Researcher: The target is the head-tail joining protein from Spartinivicinus, possibly just one domain of it: MSFYESLAGTAVNLLQQFGTQTVLIRTTGEEFDPVTGRVTPGTTEQLKTNGVLTSFTKTTETALGGNIVAGDMLLVLSAEVEPLSTDKLLVNGEPWTIVRILPVNPAGTPISYKVQVRK

The starting nanobody, numbered sequentially along its chain, is: QVQLVESGGGLVQAGGTLKLSCAASGSISSFNIIAWYRQAPGKQRELVASIIGGVNLKYADSVKGRFTISKDNAENTLYLRMNSLKPEDTAVYYCKAIRILALPTEEYWGQGTQVTVSS

This is the structural model for those sequences.
Amino acid sequence: MSFYESLAGTAVNLLQQFGTQTVLIRTTGEEFDPVTGRVTPGTTEQLKTNGVLTSFTKTTETALGGNIVAGDMLLVLSAEVEPLSTDKLLVNGEPWTIVRILPVNPAGTPISYKVQVRK
Amino acid sequence: QVQLVESGGGLVQAGGTLKLSCAASGSISSFNIIAWYRQAPGKQRELVASIIGGVNLKYADSVKGRFTISKDNAENTLYLRMNSLKPEDTAVYYCKAIRILALPTEEYWGQGTQVTVSS
């Protein structure tokens, strides 16, 4: 087991122990026909994972490079599920919008995801 | 390196109150998870209470309604107020602080303070 795989395991365990239920609602296969204006419905699935809502650090604010609006939070997500910017997000059943995603994946090993979220 | 030092333990009669303190050598506002654990002789160390993401308070069922976790960022101190103490609360109490956003994840333990509740 590599050093980064051990770190990923530690992060997953801590997020399982201390995190709150987090659900990514993902729609795939949705298509728009520009000729007819018809939308083909996609398939929707719920991907359950764990996350911790927390305040931004100065380092994280710099790394995200985006606007931080009053009320925005930083969600630390388990690497068990990779978030997509188009996912709808529920944190302990409350809806949040994904603004930006910063993967924590040194040497290509996902440890966690830092996600800027907005209500 | 952050050092955590617990204090405030002692001998108390059942039904009594104690307030434990955990002084940190650095800023506690940078920790994503801060918690109290306890370990009775011959038993596994168990989570008692936690502050997650600076605002989310969680308690073990056995202490809910009797114990209150709090923190003071200016004093870099974590507290556990224990009311209505029972003999089964007798244990060494430890504070723990975690920076889950750090690489590697930083975990620090205190050395513990003894709480003894007599009948």
């Amino acid at each position: 087991m590599s050093f980064y795989e051990s770190l990923a395991g530690t992060a997953v365990n801590l997020l399982q122990q201390f995190g709150t239920q987090t659900v990514l609602i993902r729609t795939t296969g949705e298509e728009f026909d520009p000729v007819t204006g018809r939308v083909t419905p996609g398939t929707t699935e719920q991907l359950k994972t764990n996350g911790v809502l927390t305040s931004f650090t100065k380092t994280t604010e710099t790394a995200l490079g985006g606007n931080i609006v009053a009320g925005d939070m930083l969600l630390v997500l388990s690497a068990e599920v990779e978030p997509l910017s188009t996912d709808k997000l529920l944190v302990n059943g409350e809806p949040w919008t994904i603004v930006r995603i910063l993967p924590v994946n040194p040497a290509g090993t996902p440890i966690s995801y830092k996600v800027q979220v907005r209500k | 390196q952050v050092q955590l030092v617990e204090s405030g333990g002692g001998l108390v009669q059942a039904g009594g109150t104690l307030k434990l303190s955990c002084a940190a050598s650095g800023s506690i506002s940078s920790f994503n998870i801060i918690a109290w654990y306890r370990q009775a002789p011959g038993k596994q160390r168990e989570l008692v209470a936690s502050i997650i993401g600076g605002v989310n308070l969680k308690y073990a069922d056995s202490v809910k309604g009797r114990f209150t976790i709090s923190k003071d960022n200016a004093e870099n101190t974590l507290y556990l107020r224990m009311n209505s103490l029972k003999p089964e609360d007798t244990a060494v109490y430890y504070c723990k602080a975690i920076r889950i956003l750090a690489l590697p994840t930083e975990e620090y333990w205190g050395q513990g303070t003894q709480v003894t509740v007599s009948s």

Modeller: Every structure and outcome here is computed, and none rests on a binding measurement.

Researcher: In the binder's CDR3, P104 rests against the target's helical L7. What does P104D do?

Modeller: The calculation disfavors it and finds no reliable binding arrangement. Proline offers a nonpolar surface and restricts the backbone, and this parent may depend on either property.

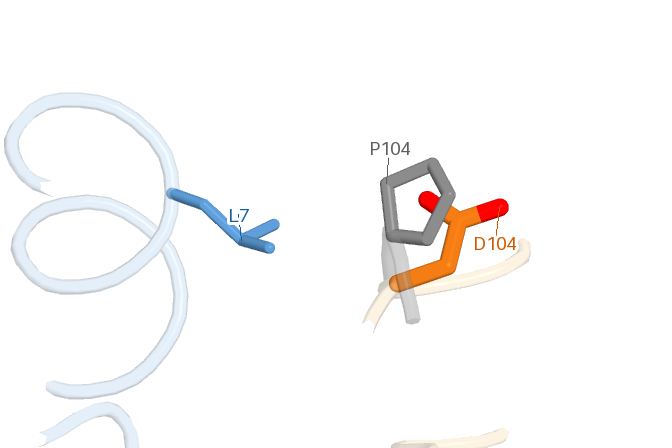
Binder mutation P104D beside target L7, with the old side chain gray, the new one orange and target residues blue. Dashes in these pictures mark polar contacts in a single prediction; the text counts only contacts that most of the models share.

Researcher: What about I34V+L101Y+E107D? I34 in CDR1 has no consistent target contact. In CDR3, L101 lies against the target's L74, V76 and K114, and E107 against its L14.

Modeller: The set is expected to reduce affinity, and the mutant's placement is uncertain. Tyrosine may be too bulky for those strand residues, or aspartate too short to reach L14, but the effects can't be separated.

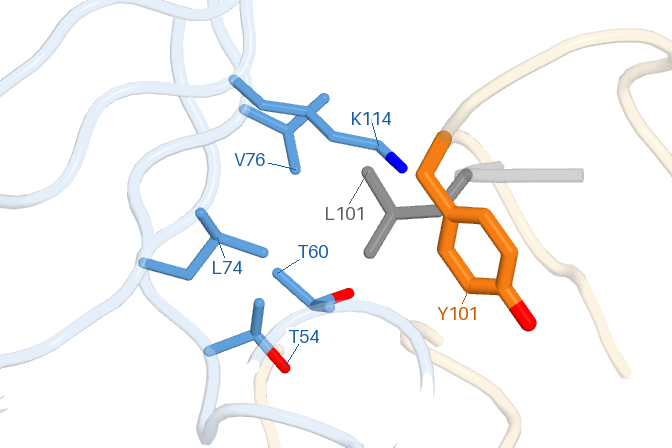
L101Y with target T54, T60, L74, V76 and K114.

Researcher: The binder's L103, also in CDR3, touches the target's V104. How does L103A fare?

Modeller: It is disfavored, with no dependable pose. Alanine probably cannot reach the valine, which would remove a hydrophobic contact.

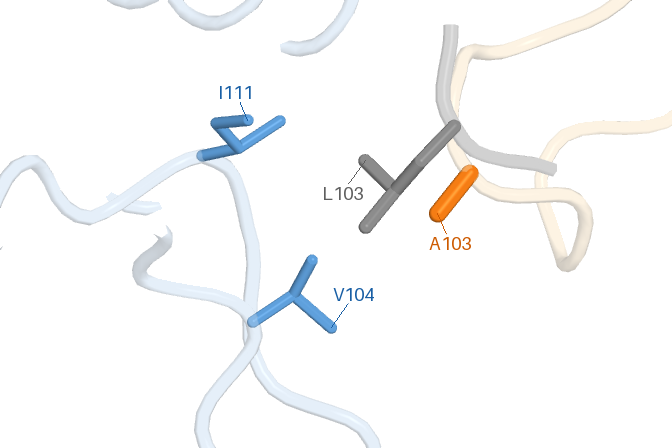
L103A with target V104 and I111.

Researcher: I98 in CDR3 sits against the target's L14 and F18. And I98M?

Modeller: Predicted affinity falls, and no clear complex emerges. Methionine is still hydrophobic, so shape may matter: the branched, less flexible isoleucine could fit this helix face better.

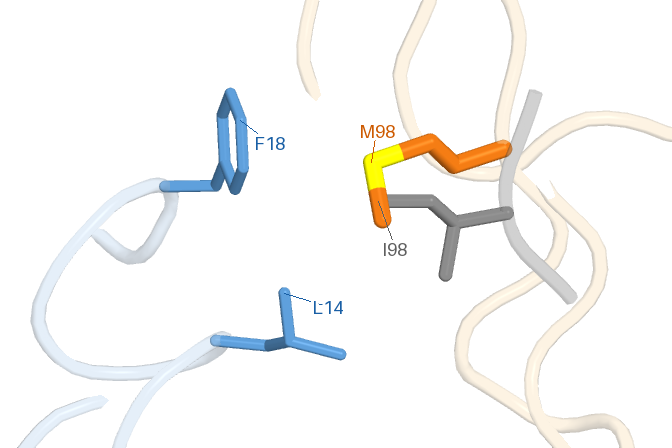
I98M with target L14 and F18.

Researcher: The binder's K58, in CDR2, only grazes the target's G19. What happens with K58R?

Modeller: The calculation favors it, and this mutant becomes the parent. Arginine hydrogen-bonds to the backbone of the target's F18 and G19, while the binder's L103 picks up a contact with target P106. Arginine's broad guanidinium group probably suits the backbone carbonyls exposed where the helix ends.

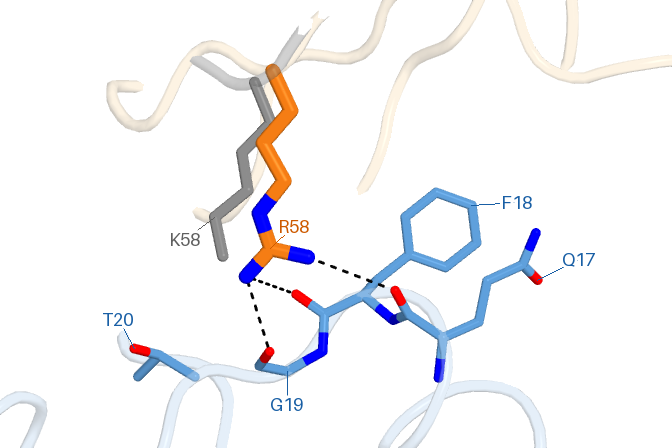
Binder K58R with target Q17, F18, G19 and T20.

Researcher: Back at the binder's P104, which touches target L7, what does P104I give?

Modeller: It is strongly disfavored, and the pose becomes unreliable. Isoleucine ought to suit a neighbouring leucine, so hydrophobicity alone seems insufficient. Proline's compact shape or its effect on the loop may be what counts in this parent.

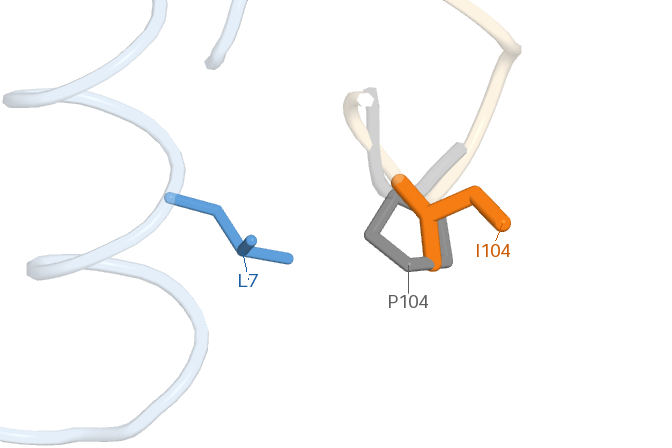
P104I with target L7.

Researcher: G53 in CDR2 brushes the target's V52, L53 and T54. How does G53W compare?

Modeller: It is expected to reduce affinity sharply, and no convincing pose is found. Glycine lets the binder's backbone come close to that strand, and there is probably no room for an indole ring.

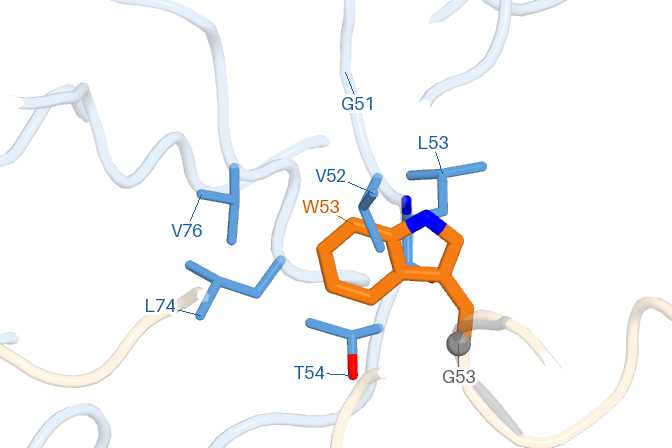
G53W laid onto the parent's pose, with target residues including V52, L53 and T54.

Researcher: N32 in CDR1 hydrogen-bonds to the target's T54. What is the prediction for N32P?

Modeller: The calculation disfavors it heavily and cannot place the binder with confidence. Proline lacks both asparagine's side-chain amide and a backbone NH, so it probably loses the polar pairing and may also distort the loop.

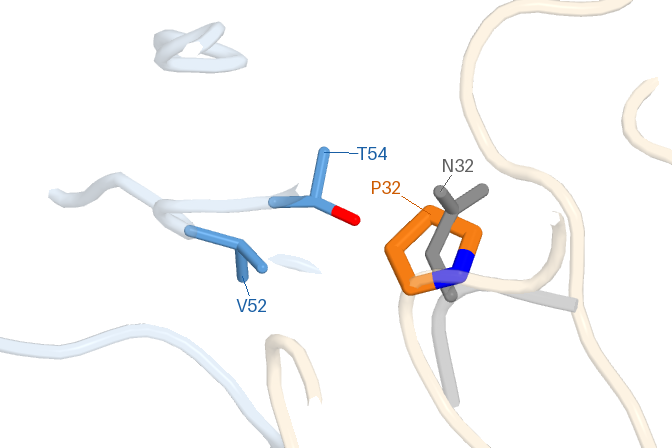
N32P with target V52 and T54.

Researcher: Consider N32P+R58H+E107Q. In the parent, N32 bonds to the target's T54, R58 bonds to the backbone of its F18 and G19, and E107 touches its L14.

Modeller: This mutant is strongly disfavored, with no settled pose. N32P did comparable damage alone, so it could explain the result. Histidine may also fall short of the backbone that arginine reaches, but neither it nor the glutamine can be judged here.

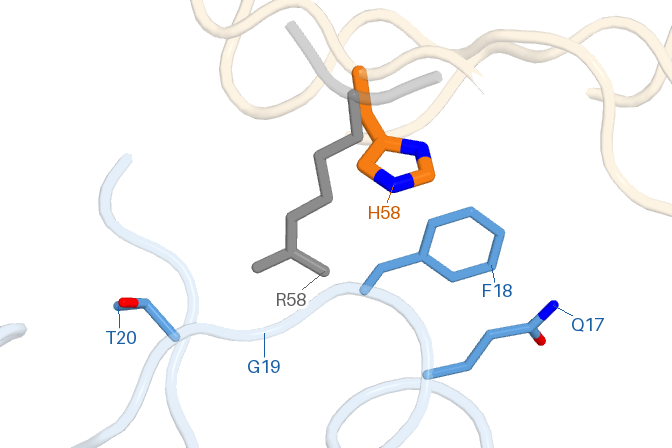
R58H with target Q17, F18, G19 and T20.

Researcher: V55 in CDR2 makes no lasting contact with the target. What comes of V55T?

Modeller: It is expected to enhance affinity and is carried forward. Threonine makes no lasting contact either, so the interface doesn't explain the gain. A hydroxyl in place of a methyl might simply suit a position facing water.

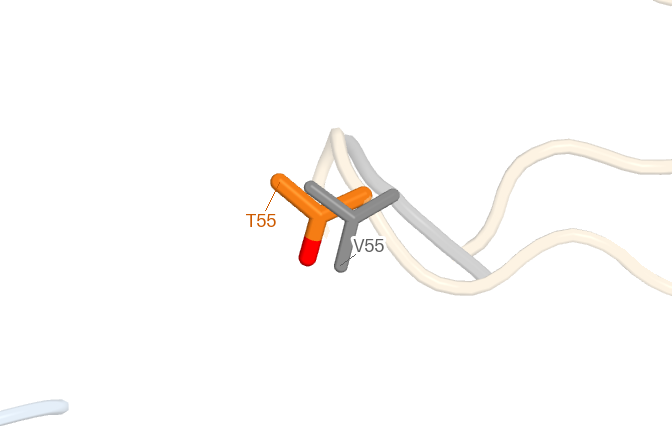
V55T, with no target residue close enough to be drawn.

Researcher: T105 in CDR3 lies against the target's L14. What about T105I?

Modeller: This one is favored and joins the parent. Isoleucine keeps the L14 contact and also reaches the target's A11. It branches like threonine but is longer and nonpolar, which probably suits this hydrophobic side of the helix.

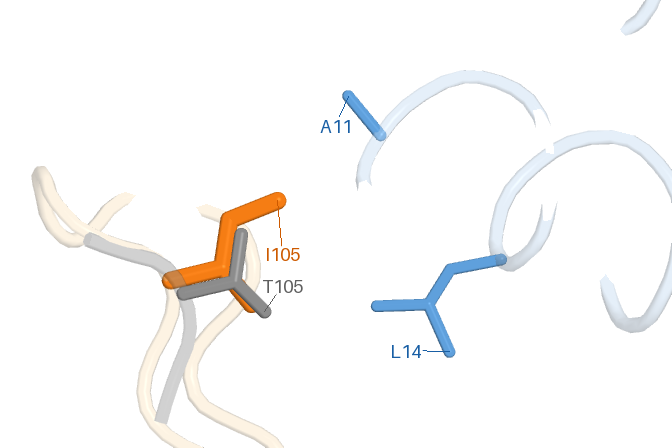
T105I with target A11 and L14.

Researcher: How about R58I+I98R+L101Q? The binder's R58 now bonds to target T20 as well as the F18 and G19 backbone. I98 touches target L14 and F18, while L101 touches target L74 and K114 and bonds to K114 through its own backbone.

Modeller: A large drop in affinity is predicted, and no trustworthy pose remains. The set removes a hydrogen-bonding side chain and puts charged or polar groups against nonpolar surfaces. Any of these mismatches could be responsible.

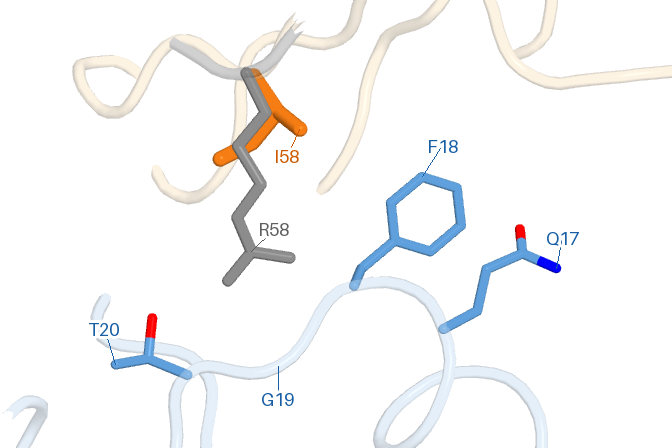
R58I laid onto the parent's pose, with target Q17, F18, G19 and T20.

Researcher: The binder's P104 still meets target L7. What does P104D do in a parent carrying K58R+V55T+T105I?

Modeller: Here it is strongly disfavored, again without a reliable pose. Those mutations evidently don't make up for replacing the proline.

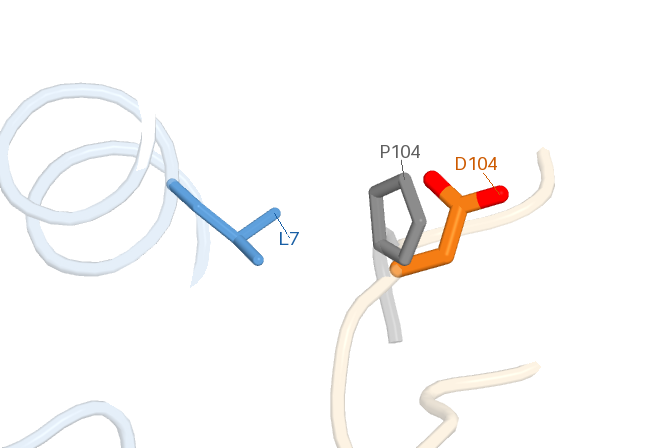
P104D with target L7.

Researcher: Take R58D+I98M+I105F. R58 has its bonds to target F18, G19 and T20, I98 covers target L14 and F18, and I105 covers target A11 and L14.

Modeller: The calculation disfavors the combination by a wide margin and leaves its placement unresolved. I98M was already unfavorable alone in the starting design. Aspartate cannot donate hydrogen bonds as arginine does, and phenylalanine may crowd the helix, though their shares are unknown.

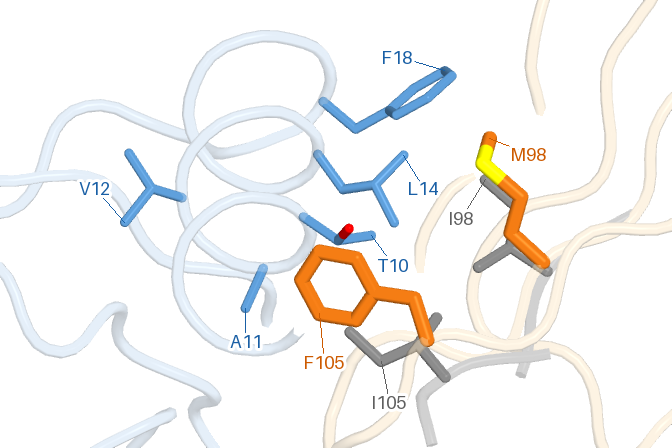
I105F and I98M laid onto the parent's pose, with target T10, A11, V12, L14 and F18.

Researcher: What about N32S+A35S+L101V? In CDR1, N32 bonds to target T54 and A35 touches target F18. L101 has its contacts with target L74 and K114.

Modeller: Affinity is expected to decrease. The binder's S32 only skims T54, and S35 only skims F18. V101 keeps the backbone bond to K114 but loses the packing. The binder's I100 gains contact with target V76, but its framework Y37 loses a hydrogen bond to target Q17, and I98 comes off F18. Shorter or more polar side chains seem to loosen the interface, though no one mutation can be blamed.

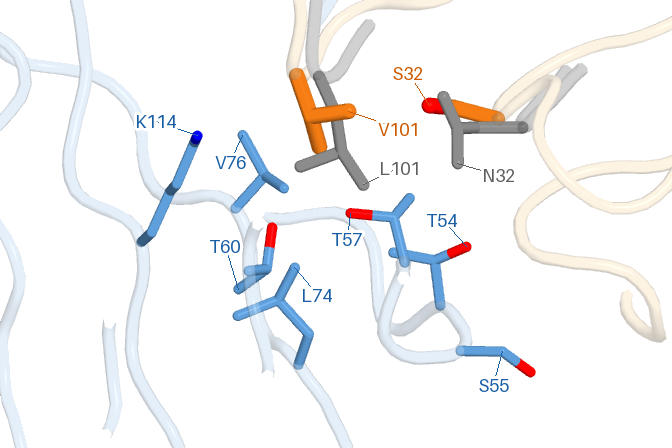
L101V and N32S with target residues including T54, L74, V76 and K114.

Researcher: I28 in CDR1 has no regular contact with the target. Does I28L matter?

Modeller: Predicted affinity is essentially unchanged, so the parent stays as it is. Leucine makes no regular contact either, as might be expected for a conservative swap away from the interface.

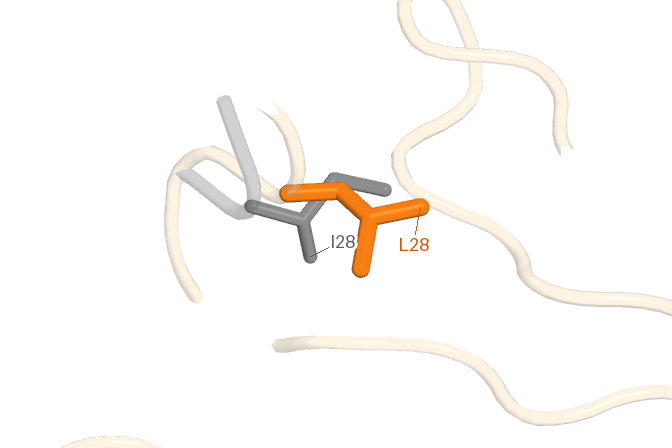
I28L, with no target residue near enough to be drawn.

Researcher: And I28L+S30D+P104D? Neither I28 nor S30 in CDR1 contacts the target consistently, and P104 touches its L7.

Modeller: The calculation favors this mutant, and all its mutations pass into the parent. D30 hydrogen-bonds to the side chain and backbone of target T59, D104 still touches L7, and L28 stays out of contact.

The pose also shifts. The binder's N32 trades its earlier bond to target T54 for one made through its own backbone, and bonds to the backbone of target S55. The binder's G53 adds a backbone bond to T54, while I52 leaves target V52 and I100 leaves target L15.

Since I28L alone was neutral and P104D alone was unfavorable, S30D is the likeliest contributor, its carboxylate accepting hydrogen bonds at the start of a helix. It never appears alone, however, so that is an inference. The shifted pose may be why aspartate is now tolerated at 104.

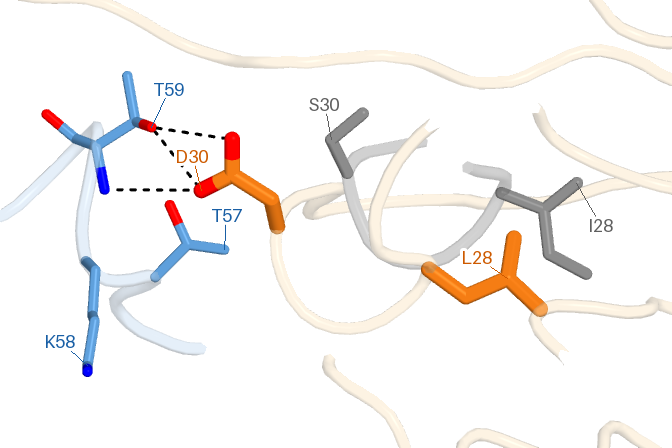
S30D and I28L with target T57, K58 and T59.

Researcher: What does D30G+S50R+R99V do? D30 has those bonds to target T59, S50 in CDR2 lies against target F18, and R99 in CDR3 lies against T59.

Modeller: It is expected to reduce affinity greatly, and no credible pose is found. Glycine removes the carboxylate, valine may not reach T59, and arginine may be too large beside F18. Their individual effects remain unclear.

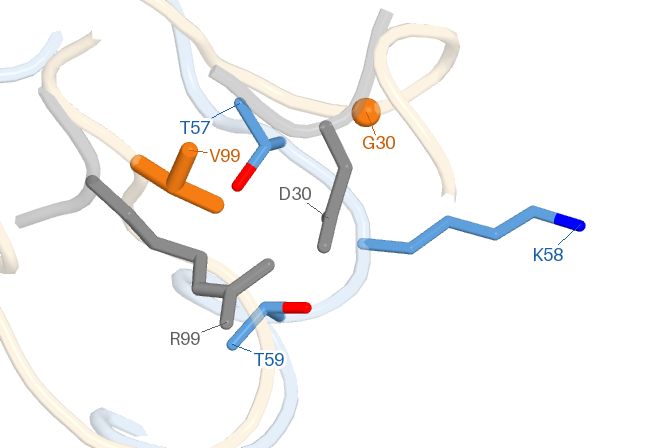
D30G and R99V laid onto the parent's pose, with target T57, K58 and T59.

Researcher: Which design comes out best overall?

Modeller: The one carrying I28L+S30D+V55T+K58R+P104D+T105I. It is strongly favored over the start, and its interface is predicted with confidence. Its sequence is: QVQLVESGGGLVQAGGTLKLSCAASGSLSDFNIIAWYRQAPGKQRELVASIIGGTNLRYADSVKGRFTISKDNAENTLYLRMNSLKPEDTAVYYCKAIRILALDIEEYWGQGTQVTVSS

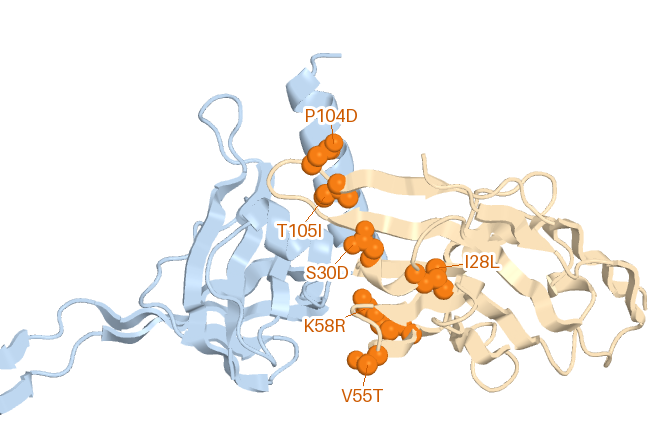
The whole final complex, with the target pale blue, the binder pale orange and side chains that differ from the start as orange spheres.

Researcher: So what does this target want from a binder?

Modeller: The predictions favor close nonpolar cover of the target's helix from L7 to F18. Target F18 is central, surrounded by the binder's I33, L47, S50, I52, R58 and I98. Isoleucine suits binder position 98, over L14 and F18, and position 105, which ends up over T10 and A11. On the target's strands, the binder's I100 now covers L74, V76 and K114, while L101 and A102 bond to K114 through their backbones.

Around that core, they favor polar groups with the right reach: the binder's R58 at the F18 backbone, Y37 at Q17, D30 at T59, and N32 at T54 and S55. Glycine at binder position 53 allows a close backbone approach to T54. Threonine is favored at binder position 55, for reasons the contacts don't reveal.

They argue against tryptophan at binder position 53, proline at 32, methionine at 98 and trimming L103 to alanine. Replacing P104 is disfavored on its own, and aspartate is accepted there only alongside I28L+S30D, so a mutation has to be judged in the design that carries it.